Substitutions in an antibody Fv against a Sinorhizobium peptidase A2 domain-containing protein

Target sequence, possibly a single domain of the protein: MSKEILMPKTLTLTRESDRDTIYIPIHVFDVGYTKSGELAAELDTGNDHTCIRQNVFDAIGLVADGRMIQVNGVTGGAAGRTARISIGIETANGHKIKISNHEVVVLPTMTCNVLFGRDMLEFFDVAITRGGTTVLTFD

Starting Fv: VH: EVQLLESGGGLVQPGGSLRLSCAASGFTIRGFIMSWVRQAPGKGLEWVSAISAGVGDTYYADSVKGRFTISRDNSKNTLYLQMNSLRAEDTAVYYCAKRSFLGLYWGQGTLVTVSS VL: DIQMTQSPSSLSASVGDRVTITCRASQSIDDELNWYQQKPGKAPKLLIYAASKLQSGVPSRFSGSGSGTDFTLTISSLQPEDFATYYCQQNYDGVPLTFGQGTKVEIK

Computed backbone of the complex, before any changes:
């Protein structure tokens, strides 16, 4: 009788310097999976919302039709419009993490294309180790 | 724009060695599982080897284990396949493949012919 | 490892015919099945992803269905340019990659 072994899904990220930005490759979709884009998301423990720059959101063909919301961060607050999207992340072992119908905030001006906020980080254990290694574990 | 450009194929005698290269652009290879897939003339697709995202663990099909070595150079954004102790059954077009969430991106392939 | 069994290995059909190709996985792969078309001398081209989603630029006569272990590619009205070999590929596990044996479609 075979026994299924459940293994945690892990993503290991590397960077050249401990001062470099931690980027997470993500795939974003509309809810119906008819439009998609691959983006680099900046890990941001200082932001309670995942945010996507308006011009990138539009270029993928996604629509932000939600409510206005205030987003707080290191540089102060900004107003954005919410959207429901699906987010895909592939682990180092080739398994997929799908987070469907997730609320993000679309901002007209950002210093990066995507901020990966605490709303997304809640799905993971996050270990940042000196020497350029970051491990995200999904359970 | 994801692009994969294989090179290094050619004619080699049995027992010989060859190194394939796959130059990647439009993405950073460190972030993705990269594979070599081969296709012998008139035959189907056969997975050969992979290197994992991030830490770079390596994996091999039984048919090539001990003879082939996959590697990458992140600074050159290039994937390699070192093929040693080549045999006639290794004759194939070798494709570089990037694993993405929705599927595979393929290079154009490079032909390796192992013949006396 | 996930084994993919594809049938038939070849078929002949006339322009306008409905063509059906099947693929079975050795374990459940949910909807994580892709279909590729390959013409001689070319790399495989993605037609269908996630079992049923049509890749951009692919004609609507191509469709895919199934989930779990059993999957089908359908060409509703075969055209002369559809002469090719078709492969299914499980996209559930990233290592190893595994493919069906291929189906060669020949136009009478």
């Amino acid at each position: 009788m075979s026994k299924e072994i459940l293994m945690p899904k892990t993503l290991t990220l590397t960077r050249e310097s401990d001062r470099d930005t931690i980027y997470i490759p993500i795939h974003v979709f509309d809810v119906g999976y008819t439009k998609s884009g691959e983006l680099a998301a900046e890990l941001d423990t200082g932001n309670d919302h995942t945010c996507i720059r308006q011009n990138v959101f539009d270029a993928i063909g996604l629509v932000a039709d939600g409510r206005m919301i205030q987003v707080n961060g290191v540089t102060g607050g900004a107003a954005g419009r919410t959207a429901r999207i699906s987010i895909g992340i592939e682990t180092a072992n080739g398994h997929k993490i799908k987070i469907s119908n997730h609320e993000v905030v679309v901002l007209p001006t950002m210093t990066c294309n995507v901020l990966f906020g605490r709303d997304m980080l809640e799905f993971f254990d996050v270990a940042i180790t000196r020497g350029g290694t970051t491990v995200l574990t999904f359970d | 724009e994801v692009q994969l450009l294989e090179s290094g194929g050619g004619l080699v005698q049995p027992g010989g060695s060859l190194r394939l290269s796959c130059a990647a652009s439009g993405f950073t290879i460190r972030g993705f599982i990269m594979s070599w897939v081969r296709q012998a003339p008139g035959k189907g697709l056969e997975w050969v080897s992979a290197i994992s995202a991030g830490v770079g663990d390596t994996y091999y099909a039984d048919s090539v284990k001990g003879r082939f070595t996959i590697s990458r150079d992140n600074s050159k954004n290039t994937l390699y396949l070192q093929m040693n102790s080549l045999r006639a059954e290794d004759t194939a077009v070798y494709y570089c493949a990037k694993r993405s969430f929705l599927g595979l991106y393929w290079g154009q392939g490079t032909l390796v012919t192992v013949s006396s | 490892d996930i084994q993919m069994t594809q049938s038939p290995s070849s078929l002949s059909a006339s322009v306008g015919d409905r063509v059906t190709i099947t693929c079975r996985a050795s374990q459940s792969i949910d909807d994580e099945l892709n279909w590729y078309q390959q013409k001689p001398g070319k790399a495989p081209k993605l037609l269908i992803y996630a079992a049923s989603k049509l890749q951009s630029g692919v004609p609507s006569r191509f469709s895919g269905s199934g989930s779990g272990t059993d999957f089908t590619l359908t060409i509703s009205s075969l055209q002369p340019e559809d002469f090719a070999t078709y492969y299914c590929q499980q996209n559930y596990d990233g290592v190893p990659l595994t493919f069906g044996q291929g189906t060669k479609v020949e136009i009478k």

The site on the target was built mainly from strands. It included a largely nonpolar patch around His27, Phe29, Gly88 and Ile89, bordered by the acidic Glu38 and Glu90 and the basic Lys96 and Lys98. All structures and binding effects described here were computed, not measured. Antibody residues carry the prefix HC (heavy chain) or LC (light chain) and are numbered sequentially along each chain; residues without a prefix belong to the target.

In the starting design, HC Phe101 of CDR-H3 lay across the nonpolar patch, with HC Leu102 against Phe29. HC Lys98 and HC Arg99 formed salt bridges with Glu38 and Glu90, respectively, while LC Asp31 and LC Glu32 faced the target lysines. Each mutant was compared with the baseline, meaning the best design up to that point.

HC Gly31Asn/LC Glu32Asp improved predicted affinity over the starting design. In CDR-H1, HC Asn31 rested against Pro25, where glycine had made no lasting contact. In CDR-L1, the shorter LC Asp32 kept the salt bridge to Lys96 but lacked the one to Lys98 in this model. HC Phe32 and HC Ile33 also gained packing. Neither substitution was tested alone, so neither could take the credit, and both entered the baseline.

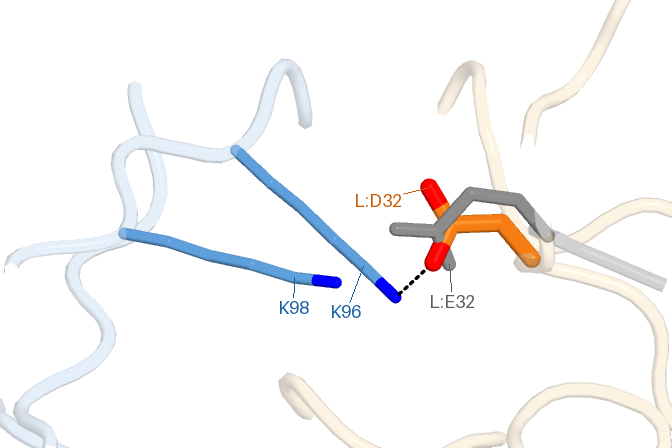
LC Glu32Asp beside Lys96 and Lys98, with the old side chain in gray, the new one in orange and target residues in blue. These views use one predicted model apiece and draw its polar contacts as dashes; some don't hold up in repeat predictions, and the text doesn't count them.

HC Gly103Tyr, when placed in the baseline, shifted predicted binding favorably. Neither residue at this CDR-H3 position touched the target steadily. Nearby, however, HC Ser100 gained a hydrogen bond to Glu38 and HC Phe101 extended its packing to Glu90 and Ile97, while CDR-H1 shed some contacts. Replacing a flexible glycine may have steadied the loop. The tyrosine was carried forward.

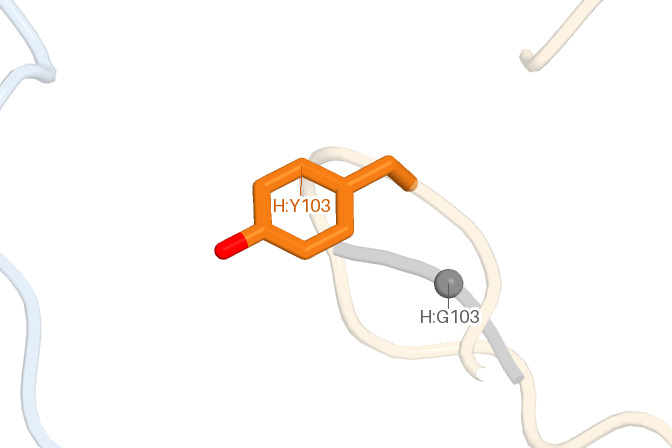
HC Gly103Tyr, with no target residue near enough to be drawn.

HC Phe101Glu left the modeled hold on the target far looser. The phenyl ring had touched His27, Phe29 and the strand segments Gly88 to Glu90 and Lys96 to Lys98, and the residue's backbone had hydrogen-bonded to Lys96. With glutamate, the antibody could not be placed reliably. Burying a carboxylate on this patch would probably cost its hydration without replacing the ring's packing. The baseline was retained.

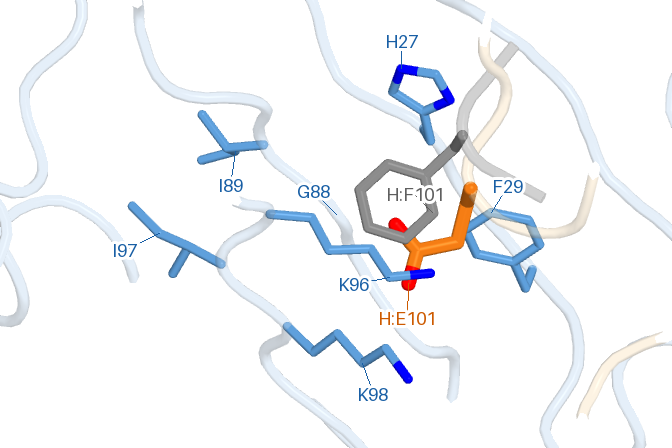
HC Phe101Glu with His27, Phe29, Gly88, Ile89 and Lys96 to Lys98.

The LC Asp32Phe substitution greatly reduced predicted affinity. In the current baseline model, the aspartate formed salt bridges with both Lys96 and Lys98, whereas phenylalanine only leaned against Lys96. LC Asp30 picked up a bridge to Lys98, but CDR-H3 lost contacts with Glu38, Glu90 and Ile97. Nonpolar bulk appeared to be a poor exchange for a negative charge here, and the aspartate stayed.

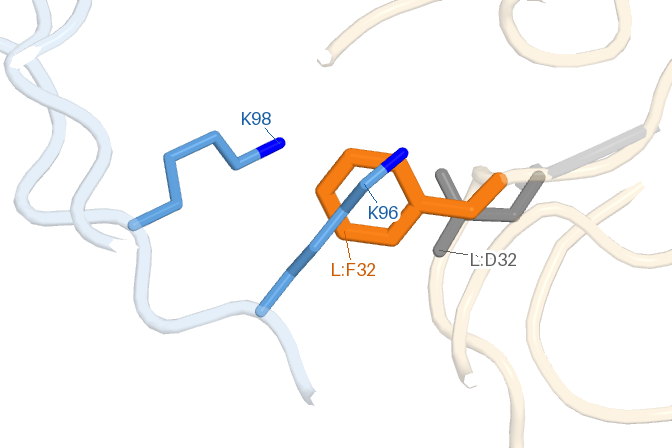
LC Asp32Phe beside Lys96 and Lys98.

With HC Arg99Lys/LC Tyr92Glu, the complex was predicted to stay about as stable as before. Lysine preserved arginine's salt bridge to Glu90 and its hydrogen bond to the Gly94 backbone. In CDR-L3, where tyrosine had only grazed the target, LC Glu92 met His95 and formed a main-chain hydrogen bond with Lys96. The heavy chain gained contacts at Ala92 and Asn93 but lost those at Glu38, so gains and losses may have canceled. Neither substitution was kept.

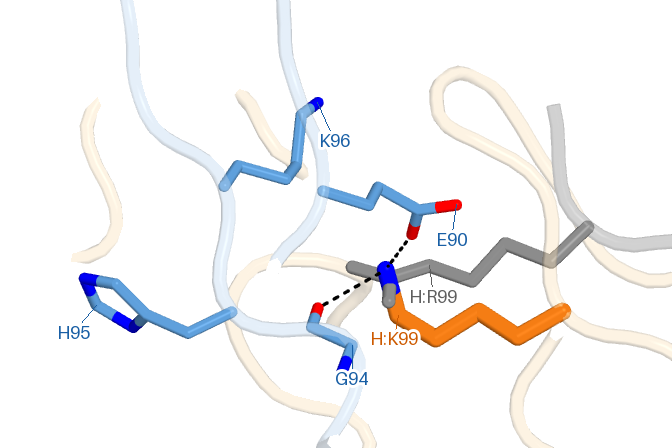
HC Arg99Lys with Glu90, Gly94, His95 and Lys96.

HC Phe101Tyr/LC Asn91Asp brought a decline in predicted affinity from the baseline. Tyrosine stayed on the patch and kept the backbone hydrogen bond, but no longer touched Ile89, Ile97 or Lys98. In CDR-L3, LC Asp91 added a salt bridge to Lys96. The extra hydroxyl may have disturbed the seating of the ring, although this mutant alone could not separate the two effects. The pair was set aside.

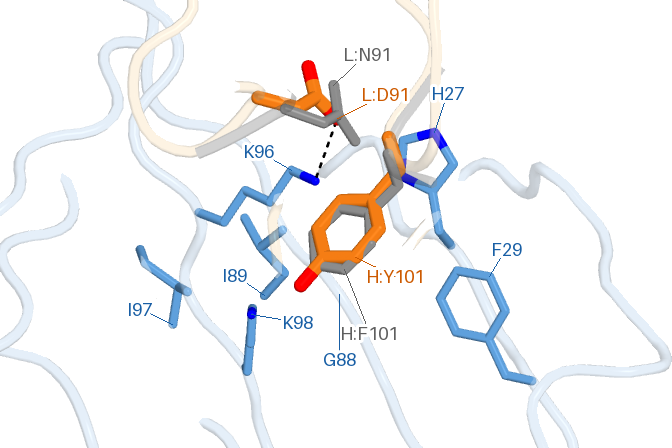
HC Phe101Tyr/LC Asn91Asp with His27, Phe29, Gly88, Ile89 and Lys96 to Lys98.

HC Arg99His/HC Phe101Lys, introduced into the baseline, shifted predicted binding very unfavorably. The antibody adopted a different pose, in which HC Lys101 paired with Asp48 in place of the nonpolar patch, and HC His99 merely brushed Gln70 where arginine had bridged to Glu90. Losing the ring and that charge pair together probably removed much of what defined the original orientation. The baseline did not change.

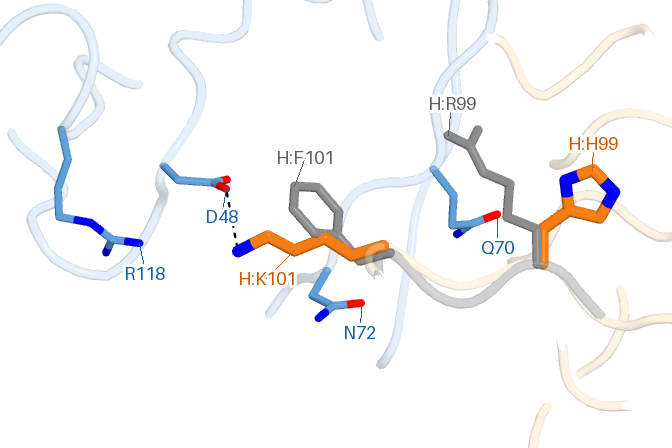
HC Arg99His/HC Phe101Lys near Asp48, Gln70, Asn72 and Arg118, with the old binder superimposed on the new pose.

HC Ile33Val/LC Tyr49Glu loosened the antibody's predicted grip. In CDR-H1, valine touched Asn93 where isoleucine had touched Gly94. The framework residue LC Tyr49 had hydrogen-bonded to the backbone of Tyr33, but glutamate made no persistent contact, perhaps for lack of reach. New hydrogen bonds from HC Ala53 and LC Lys53 apparently did not compensate. Either substitution could have been responsible, and both were dropped.

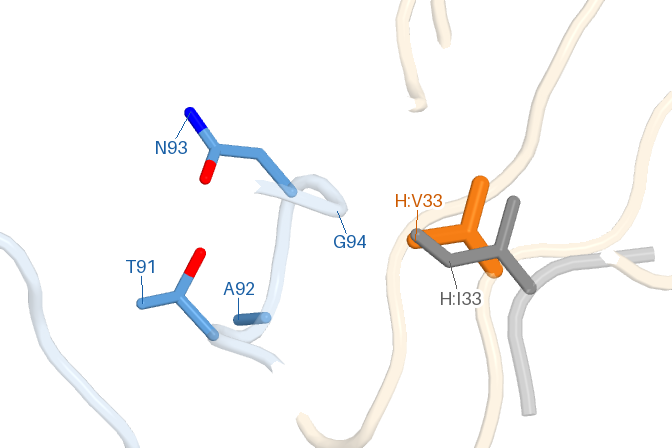
HC Ile33Val beside Thr91, Ala92, Asn93 and Gly94.

The LC Asp93Asn substitution was essentially neutral for predicted affinity. Both the acid and the amide hydrogen-bonded to His95, suggesting that this CDR-L3 contact did not depend on charge. The baseline kept its aspartate.

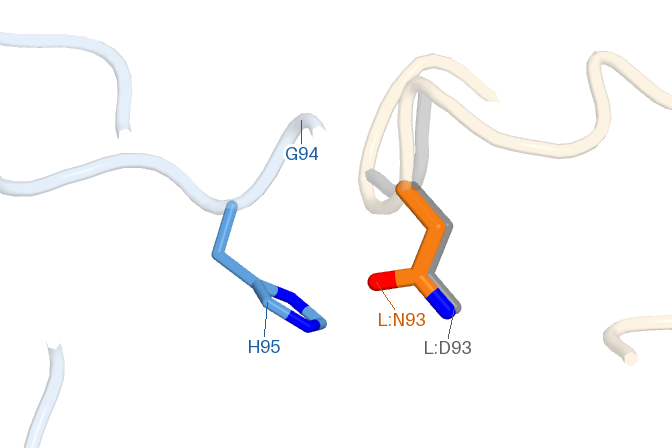
LC Asp93Asn beside Gly94 and His95 of the target.

Owing to HC Ser52Ala/HC Phe101Leu, the modeled complex weakened greatly. In CDR-H2, alanine sat against Ala92 as serine had. Leucine covered part of the patch but gave up Ile89, Ile97 and Lys98, and the salt bridge from LC Asp31 to Lys98 was among the losses elsewhere. A branched aliphatic side chain may be unable to match a broad, flat ring, though the serine replacement could also have contributed. The mutant was discarded.

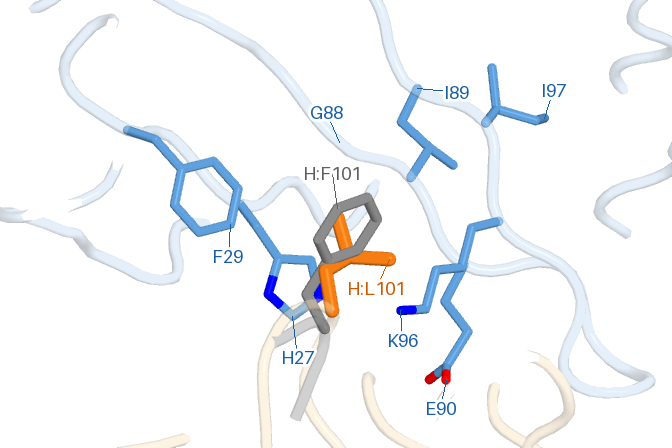
HC Phe101Leu with His27, Phe29, Gly88 to Glu90, Lys96 and Ile97.

For HC Ser52Ile, predicted affinity fell below the baseline. Isoleucine still touched Ala92, but HC Phe101 lost its contact with Glu90, as did LC Lys53 with Tyr33. The bulkier side chain may have nudged the antibody out of its close fit. Serine was retained.

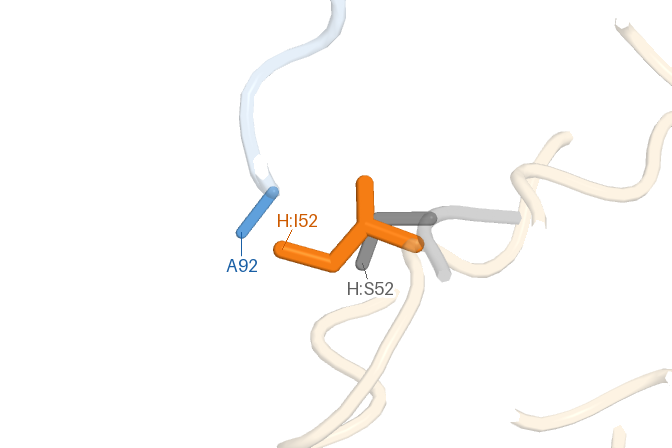
HC Ser52Ile beside Ala92.

LC Asn91Asp, when placed alone in the baseline, shifted predicted binding very favorably. Aspartate kept asparagine's backbone hydrogen bond to Lys96 and added a salt bridge to it, supplying a complementary charge with almost no change in shape. Farther away, HC Val55 gained a main-chain hydrogen bond with Thr12, and HC Tyr59 settled against Ala92 and hydrogen-bonded to its backbone. This mutant became the baseline. The result also implicated HC Phe101Tyr in the decline of the earlier pair, showing how one substitution can mask the benefit of another.

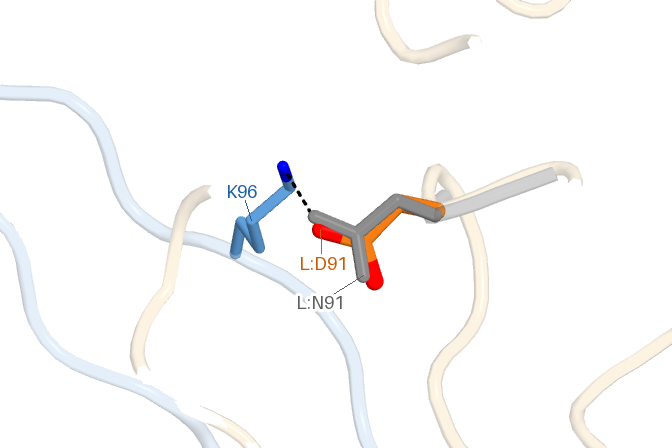
LC Asn91Asp beside Lys96.

LC Asp32Tyr left the predicted hold much looser than that of the new baseline. Like phenylalanine before it, tyrosine lay against Lys96 and forfeited the salt bridges to Lys96 and Lys98. The newly gained contacts of HC Val55 and HC Tyr59 disappeared too. Even with LC Asp91 present, this position seemed to need its own acid, and the aspartate remained.

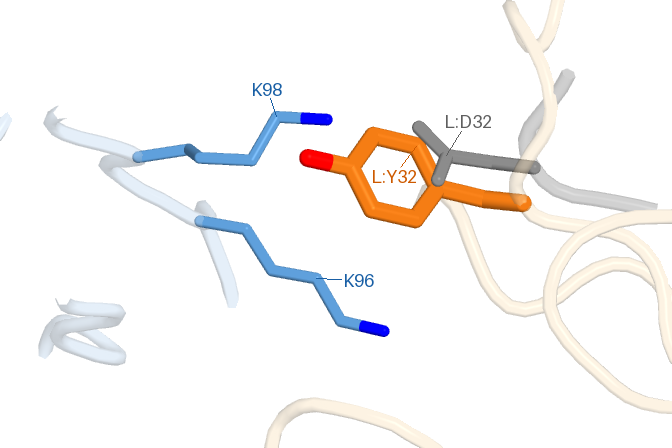
LC Asp32Tyr beside Lys96 and Lys98.

The HC Phe32Ala substitution had little effect on computed affinity. This CDR-H1 ring had rested on His27 and Glu38, while alanine made no stable contact. The contacts did not explain why the loss was tolerated, a reminder that touching the target need not mean contributing much. Phenylalanine was kept.

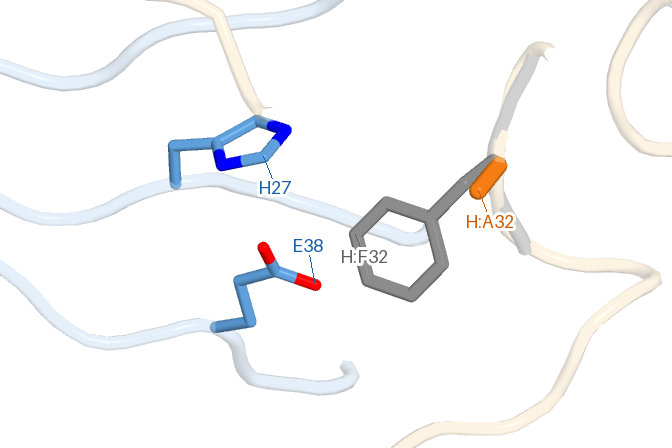
HC Phe32Ala beside His27 and Glu38.

With LC Tyr92Phe, the predicted strength of the complex remained about the same. Both rings only skimmed Gly94, His95 and Lys96, so the hydroxyl probably contributed little. The baseline stood.

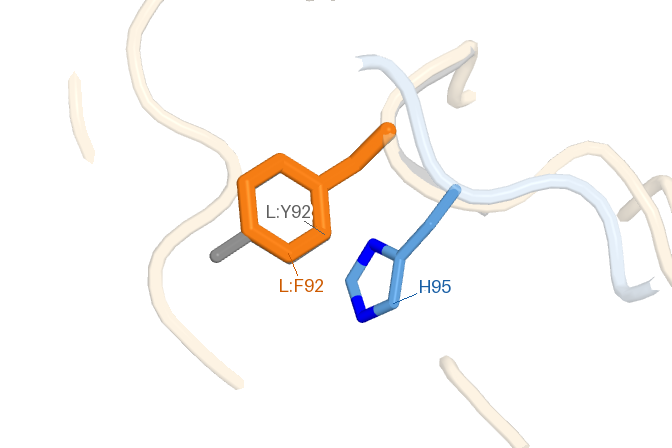
LC Tyr92Phe beside His95.

The best design overall carried HC Gly31Asn/HC Gly103Tyr/LC Glu32Asp/LC Asn91Asp. It was predicted to bind far better than the starting Fv, and its interface was modeled with confidence.

Final Fv: VH: EVQLLESGGGLVQPGGSLRLSCAASGFTIRNFIMSWVRQAPGKGLEWVSAISAGVGDTYYADSVKGRFTISRDNSKNTLYLQMNSLRAEDTAVYYCAKRSFLYLYWGQGTLVTVSS VL: DIQMTQSPSSLSASVGDRVTITCRASQSIDDDLNWYQQKPGKAPKLLIYAASKLQSGVPSRFSGSGSGTDFTLTISSLQPEDFATYYCQQDYDGVPLTFGQGTKVEIK

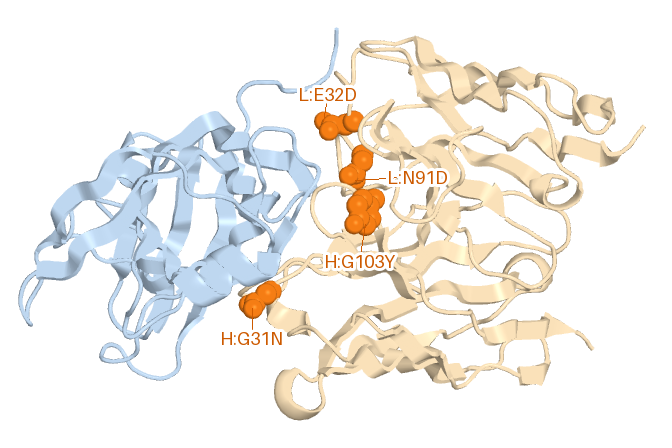
The whole final complex, with the target in pale blue, the binder in pale orange and the side chains that differ from the start as orange spheres.

Against this target, the predictions favored phenylalanine at HC 101, spread over the patch formed by His27, Phe29 and the neighboring strands. Every mutant that replaced it fared worse, whether with a charged residue, leucine or tyrosine, although only glutamate was tested alone. They also favored short acidic side chains facing the lysines, with LC Asp32 reaching Lys96 and Lys98 and LC Asp91 reinforcing the hold on Lys96. Aromatic residues at LC 32 were strongly disfavored.

Around this core, the models supported tyrosine at HC 103, probably for its effect on the loop, and serine over the bulkier isoleucine at HC 52. Evidence from paired substitutions pointed more tentatively to asparagine at HC 31, a basic residue at HC 99 opposite Glu90, and keeping HC Ile33 and LC Tyr49. HC 32, LC 92 and LC 93 tolerated the changes tried, making them safer places to vary than the central ring or the acids beside the lysines.